Reading a Minibinder Interface on an Octopus Helicase

The target is the ATP-dependent DNA helicase PIF1-like from octopus, or possibly one domain of it. Its site spans strands and loops, with hydrophobic side chains lying among polar groups and exposed backbone.

Target sequence: MWKLPLLEQLPGERHIFNSIDTVFNINEAEDYPVEFLNSLTPPGLPPYSFHLKIGAPVMLFGNLDPPKLCNGTQLIIKKMMLTVFETTILTGKPSSEPVYIPRIPLIPSDMPFQYKRLQFPLKQLCNGY

Starting minibinder, 63 residues: MSKRERRRELREALRELREIYRKAGMPPYFLKFVEKQLRKMSSPESRKRLLKDVREYFRKYRR

Folding the sequences together gives this model.
Amino acid sequence: MWKLPLLEQLPGERHIFNSIDTVFNINEAEDYPVEFLNSLTPPGLPPYSFHLKIGAPVMLFGNLDPPKLCNGTQLIIKKMMLTVFETTILTGKPSSEPVYIPRIPLIPSDMPFQYKRLQFPLKQLCNGY
Amino acid sequence: MSKRERRRELREALRELREIYRKAGMPPYFLKFVEKQLRKMSSPESRKRLLKDVREYFRKYRR
Repeated sequence: MWKLPLLEQLPGERHIFNSIDTVFNINEAEDYPVEFLNSLTPPGLPPYSFHLKIGAPVMLFGNLDPPKLCNGTQLIIKKMMLTVFETTILTGKPSSEPVYIPRIPLIPSDMPFQYKRLQFPLKQLCNGY
Repeated sequence: MSKRERRRELREALRELREIYRKAGMPPYFLKFVEKQLRKMSSPESRKRLLKDVREYFRKYRR
């Protein structure tokens, strides 16, 4: 029997970070409830819900500040604040300074309607977070 | 709305976005990526709504 690794198997307290999803067109808001938007998993967007722990590895989504902060840069979560994560870069030794990652607005492509997902630009690393 | 007015509106929206994140104490290095998201939007009304939502988000959690 195969099962995804559970976050609860990692040490420390689990924290949940949900995105804020909204449609741009008020006339479409009645057709697309927020619960529906939250359920969407379009490619190229971070998930609605992050389940994270201090010390968890994550991967940067997007080329935020190349070459240092590019798509696929691996980070370790050091602190979880309300609007920003304090992180460090896992590979190499780019500096002793922490890297701060905030939520940013992300807009999916190729959808029949447009909406915004305000979320940390991160991907959970492997094993089914 | 004219092409010139659309370009000016986009420029002002980008400036406002930059100010929201600057006032929130966020580092500026991610702004080029976020500006690309703003350019995906087809209307000034949609950009104004996005700016309002981002502004309210930081206001709510700034304390």

All structures and effects on binding here are computed, so treat them as plausible guesses rather than measurements. Each step makes one or two replacements in the template, meaning the best design so far, and they are carried forward only if the variant comes out ahead.

1. What does M26P do in the loop after the binder's first helix? Prediction: it is expected to hurt badly. Met26 rests against the target's Val84 and Pro102, whereas the proline variant has no reliable placement on the target. Proline is shorter and restricts the backbone, so it may both lose this packing and bend the loop.

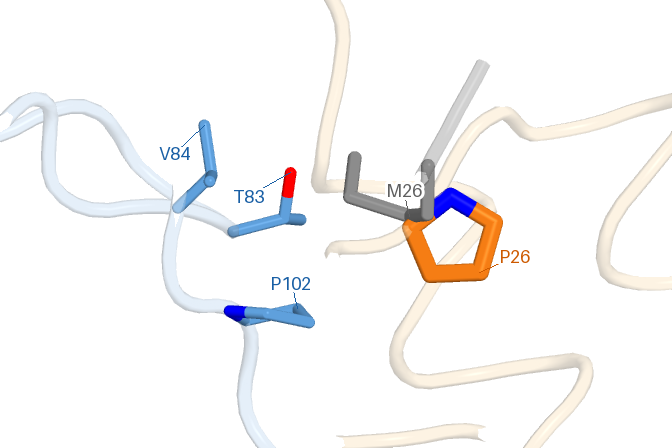
M26P overlaid on the template's pose near target Thr83, Val84 and Pro102, with the old side chain gray, the new one orange and target residues blue. In every panel, a dashed line is a polar contact in that particular model; some don't hold up in repeat predictions, and the text doesn't count them.

2. How does M26Y fare at the same position? Prediction: it is a poorer predicted binder. Tyr26 keeps target Val84 and hydrogen-bonds to Thr83, but loses Pro102. Binder Lys40 also gains hydrogen bonds to target Ser109 and Gln114. Methionine's flexible, hydrophobic fit may be worth more than these additions.

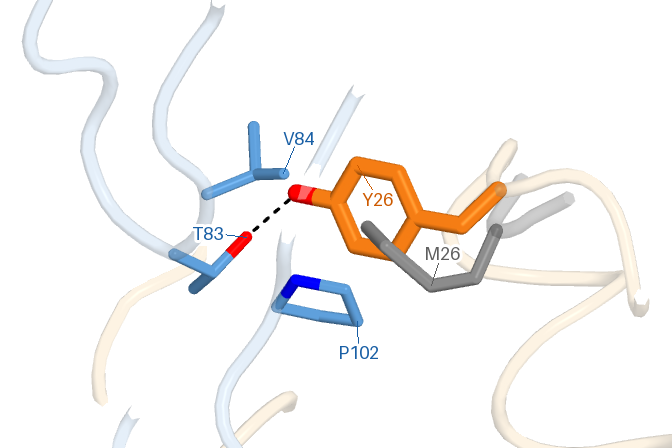
M26Y beside target Thr83, Val84 and Pro102.

3. What if P27Q in that loop is paired with R49I in helix 3? Prediction: the pair comes out behind. Pro27 lies against target Tyr100, while Gln27 only grazes it and Pro98. Arg49 contacts target Phe24 and Ile26 and hydrogen-bonds to the Phe24 backbone; Ile49, whose side chain cannot donate that bond, hardly reaches Phe24. Either loss could be responsible.

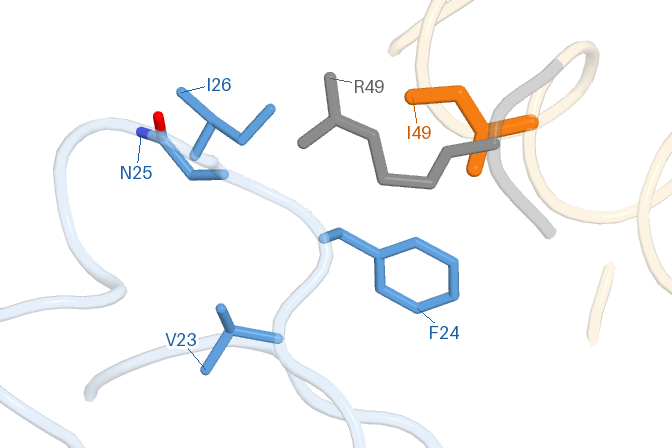
R49I beside target Phe24 and Ile26.

4. And R49K alone? Prediction: it is expected to help, and this variant becomes the template. Lys49 keeps the positive charge and the packing against target Phe24, but gives up the backbone bond and Ile26. Elsewhere, the backbones of binder Lys40 and Ser42 gain hydrogen bonds to target Gln114, while Lys40 stops packing against target Ile107. The benefit may come from this adjustment across the interface.

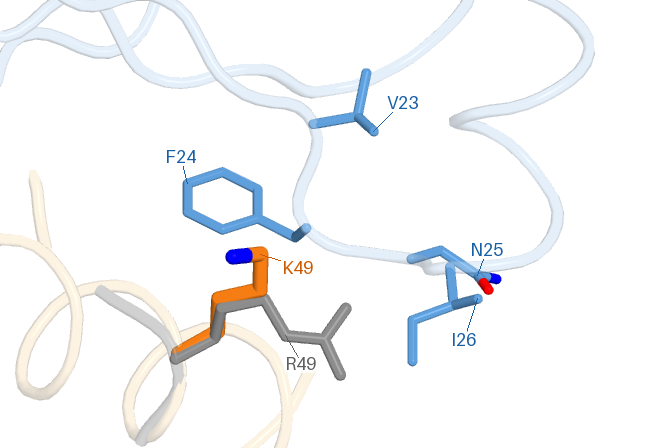
R49K beside target Phe24 and Ile26.

5. What follows from S46N, also in helix 3? Prediction: the variant comes out behind. Both serine and asparagine touch target Phe24, but the bonds from binder Lys40 and Ser42 to target Gln114 disappear. The larger side chain may nudge the neighboring loop out of position.

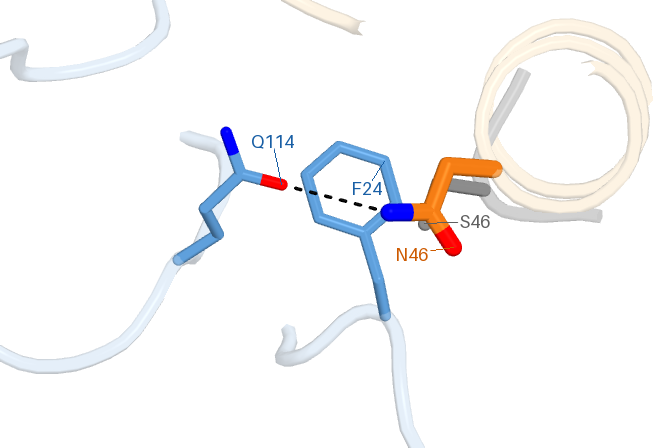
S46N with target Phe24 and Gln114.

6. How does Y21F, which removes a hydroxyl in helix 1, compare? Prediction: it is a far poorer predicted binder. Tyr21 sits against target Pro102 and hydrogen-bonds to the Arg103 backbone, whereas Phe21 holds no lasting contact. Other contacts shift too, and binder Asp53 loses its bond to target Thr22. The hydroxyl probably anchors the ring in place.

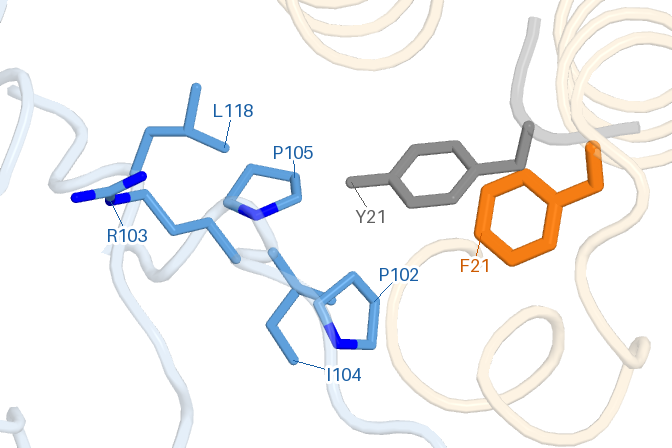
Y21F near target Pro102, Arg103 and Ile104.

7. What about F33Y with Q37F, both in helix 2? Prediction: together they are expected to hurt greatly. In the template, Phe33 covers target Gly62, Leu64, Ile104 and Leu106, and Gln37 touches target Leu106 while bonding to the Ile107 backbone. The variant finds no convincing bound arrangement. Phe37 cannot make that hydrogen bond, a possible cause, but this step does not separate the replacements.

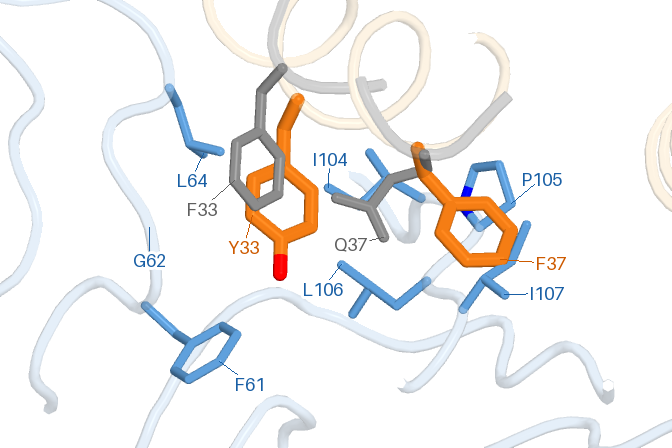
F33Y and Q37F overlaid on the template's pose near target Leu64, Ile104, Leu106 and Ile107.

8. Where does K40Y, at the end of helix 2, leave the design? Prediction: it comes out far behind. Lys40 hydrogen-bonds to the target's Ile107 backbone and Ser109, and through its own backbone to Gln114. Tyr40 instead meets target Pro105 and Lys116, with the binder docked differently. A rigid ring seems unable to reproduce the polar network of a long, flexible lysine.

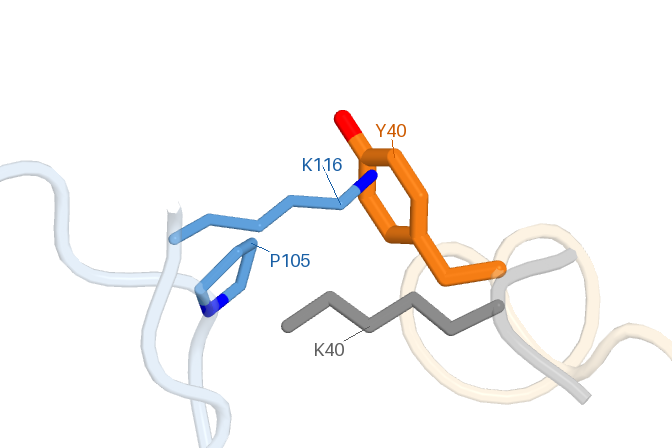
K40Y near target Pro105 and Lys116, with the old binder overlaid on the new pose.

9. Suppose Y29L in the first loop accompanies V34Y in helix 2: what then? Prediction: this is a much poorer predicted binder. Tyr29 contacts target Asp65 and Leu69 and bonds to the Tyr100 backbone, while Val34 fits against target Ile104 and Pro105. The variant cannot be placed with confidence. Leucine lacks the hydroxyl and Tyr34 may crowd its neighbors, so either could contribute.

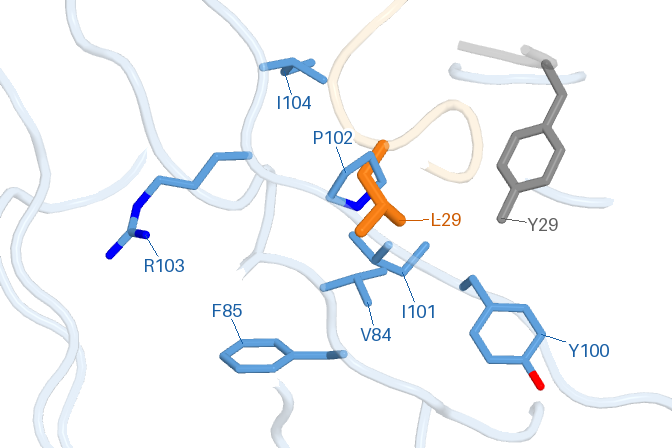
Y29L overlaid on the template's pose, with target residues including Val84, Tyr100 and Pro102.

10. What is the effect of L50E in helix 3? Prediction: it is expected to hurt severely. Leu50 nestles among target Phe24, Pro105 and Lys116, and with glutamate no dependable complex emerges. Burying a charge in this largely hydrophobic spot probably costs more than the nearby lysine can repay.

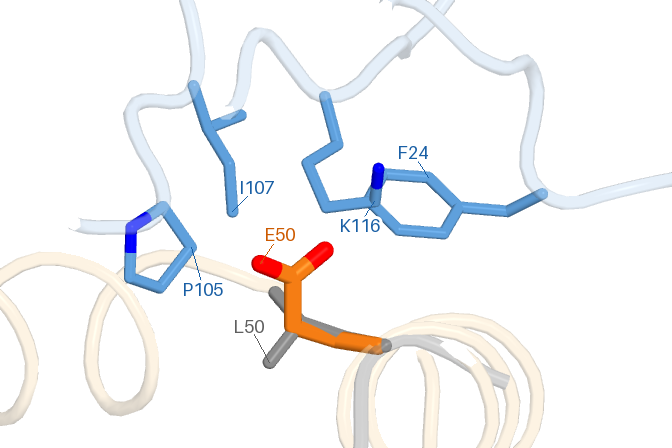
L50E overlaid on the template's pose near target Phe24, Pro105 and Lys116.

11. What does R63Y do at the binder's C-terminus? Prediction: the variant comes out behind. Neither side chain makes a consistent contact with the target. Binder Lys40 and Ser42 lose their bonds to target Gln114, but the contacts do not explain how so distant a replacement would cause that.

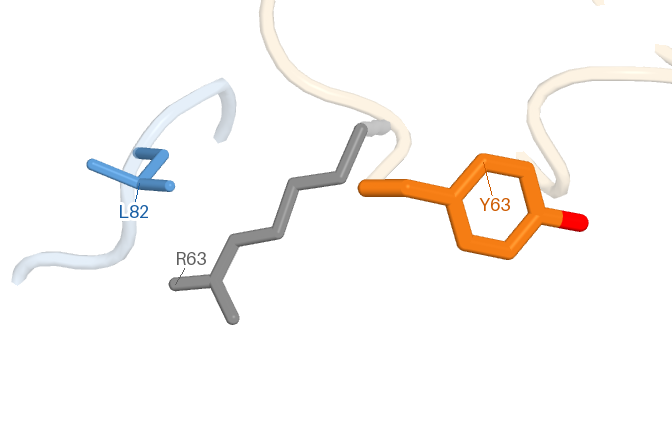
R63Y with target Leu82.

12. How does the loop replacement Y29D fare? Prediction: it is expected to hurt. Asp29 still touches target Asp65 and Leu69, but loses tyrosine's bond to the Tyr100 backbone and puts a negative charge close to Asp65. The missing bond and the repulsion likely outweigh added packing by binder Tyr21 and Phe30.

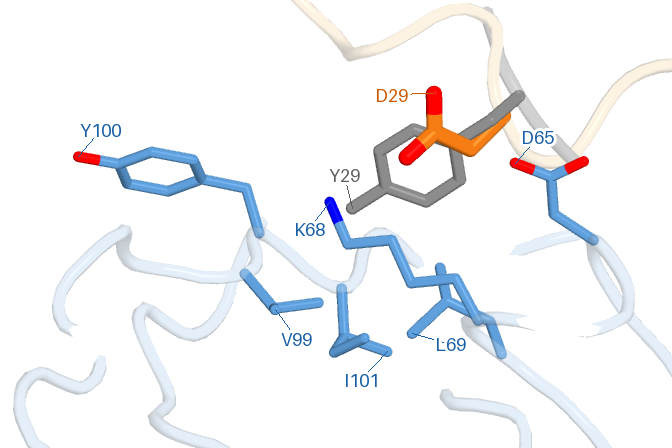
Y29D near target Asp65, Leu69 and Tyr100.

13. What happens when K49E reverses a charge in helix 3? Prediction: the result is a poorer predicted binder. Lys49 leans on target Phe24, whereas Glu49 keeps no regular target contact. Arginine and lysine both lie against this ring, while isoleucine and glutamate fall short, suggesting that a long, positive side chain suits it.

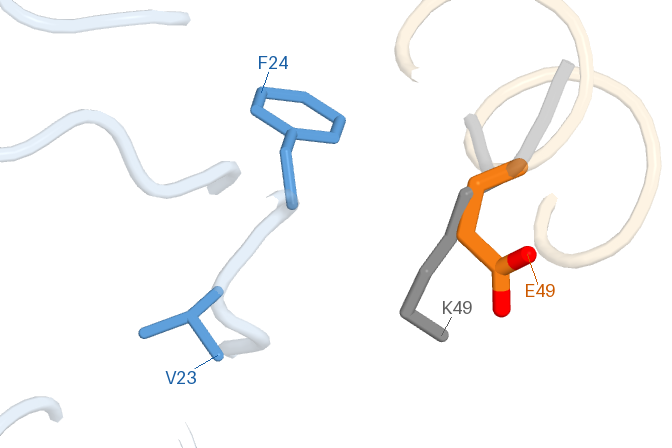
K49E beside target Val23 and Phe24.

14. Does F30I, just before helix 2, help or hurt? Prediction: it is expected to hurt. Ile30 retains the ring's contacts with target Pro102 and Ile104 and adds Leu64. However, binder Tyr21 leaves target Pro102, and binder Lys40 and Ser42 lose their bonds to target Gln114. The branched side chain may fit locally while changing how the whole binder sits.

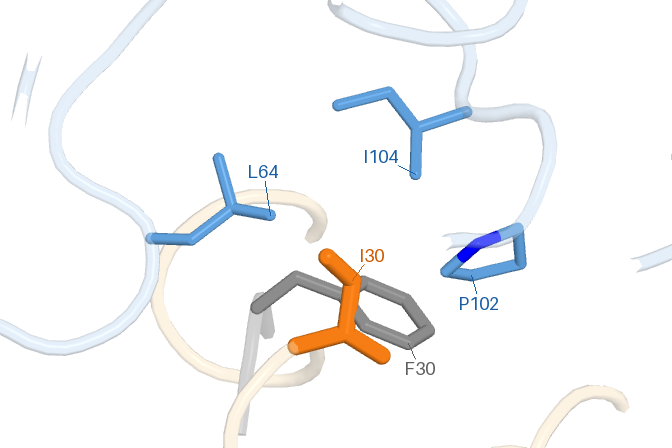
F30I among target Leu64, Pro102 and Ile104.

15. What comes of Y29R in the loop together with Y61I in helix 3? Prediction: the pair comes out far behind. The template's Tyr29 engages target Asp65, Leu69 and Tyr100, and its Tyr61 rests on target Thr83. Arginine could in principle pair with Asp65, yet the variant has no trustworthy docking. Losing either aromatic residue may be the cause.

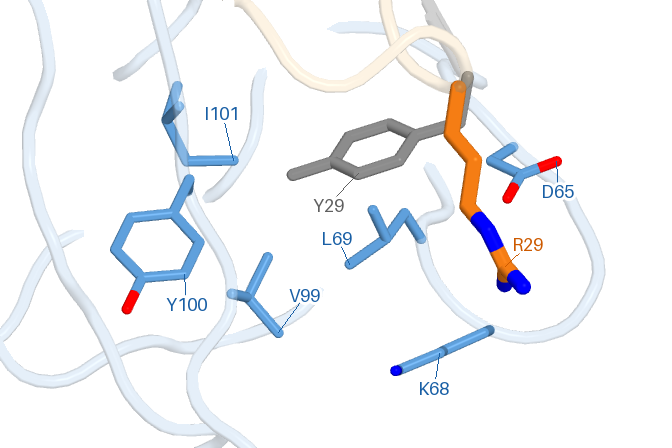
Y29R overlaid on the template's pose near target Asp65, Lys68, Leu69 and Tyr100.

16. How does a larger ring in helix 2, F33W, compare? Prediction: it is a poorer predicted binder. Trp33 keeps target Gly62, Leu64, Ile104 and Leu106 and also reaches Phe61, but binder Ser42 loses its bond to target Gln114. The bulkier ring may displace the helix a little.

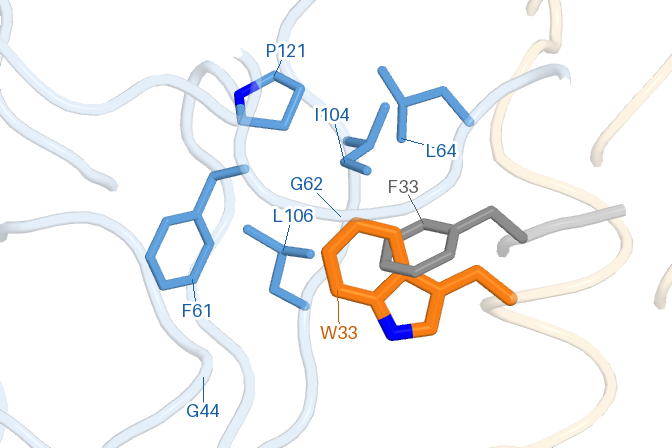
F33W among target Phe61, Gly62, Leu64, Ile104 and Leu106.

17. What if P27Q in the loop is combined with F33Y in helix 2? Prediction: the pair comes out ahead and becomes the template. Gln27 gives up proline's contact with target Tyr100, while Tyr33 covers the same target residues as Phe33. Binder Lys40 regains its packing against target Ile107, and binder Val54 loses target Pro105. These contacts do not clearly explain the gain, and neither replacement can take sole credit. The result does hint that R49I and Q37F are the liabilities in steps 3 and 7.

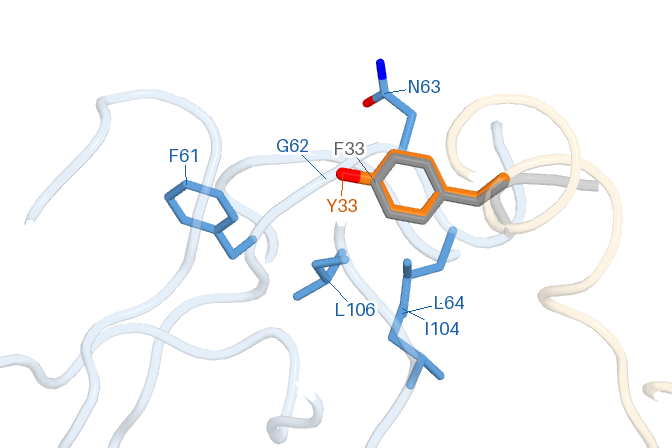
F33Y among target Gly62, Leu64, Ile104 and Leu106.

The best design overall carries P27Q, F33Y and R49K. It is a far better predicted binder than the start, and its interface is modelled with confidence.

Final sequence: MSKRERRRELREALRELREIYRKAGMQPYFLKYVEKQLRKMSSPESRKKLLKDVREYFRKYRR

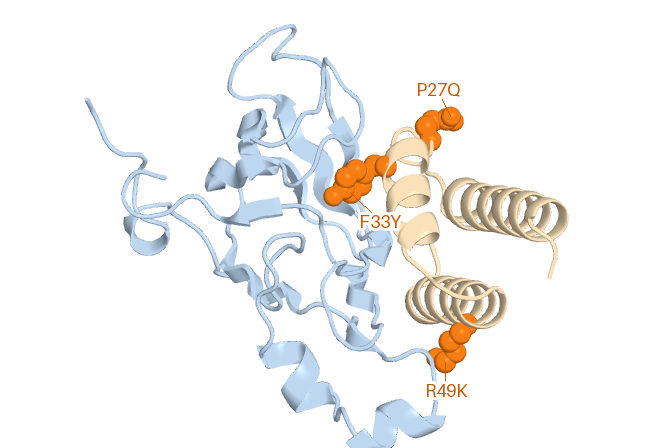
The final complex, with the target pale blue, the binder pale orange and the side chains from P27Q, F33Y and R49K as orange spheres.

What, then, does this target want from a binder? The predictions favor closely fitted hydrophobic side chains: the binder's flexible Met26 on target Val84 and Pro102, its Phe30 on Pro102 and Ile104, and its Leu50 among Phe24, Pro105 and Lys116. Binder position 33 suits a single aromatic ring over target Leu64, Ile104 and Leu106. Beside target Phe24, a small serine is favored at binder position 46 and lysine at 49.

They also favor hydrogen bonds to the target's backbone, from binder Tyr21 to Arg103, Tyr29 to Tyr100, and Gln37 and Lys40 to Ile107, though Gln37 is only tested in a pair. Bonds from the binder's backbone to target Gln114 are lost in several poorer variants. Binder Met41, Asp53 and Tyr57 also line the interface, with Asp53 forming a salt bridge to target Lys116, but no step tests them. The predictions argue against proline at binder position 26, negative charge at 29, 49 or 50, removal of the Tyr21 hydroxyl, and extra bulk at 26, 40 or 46 or tryptophan at 33, even when a new contact appears.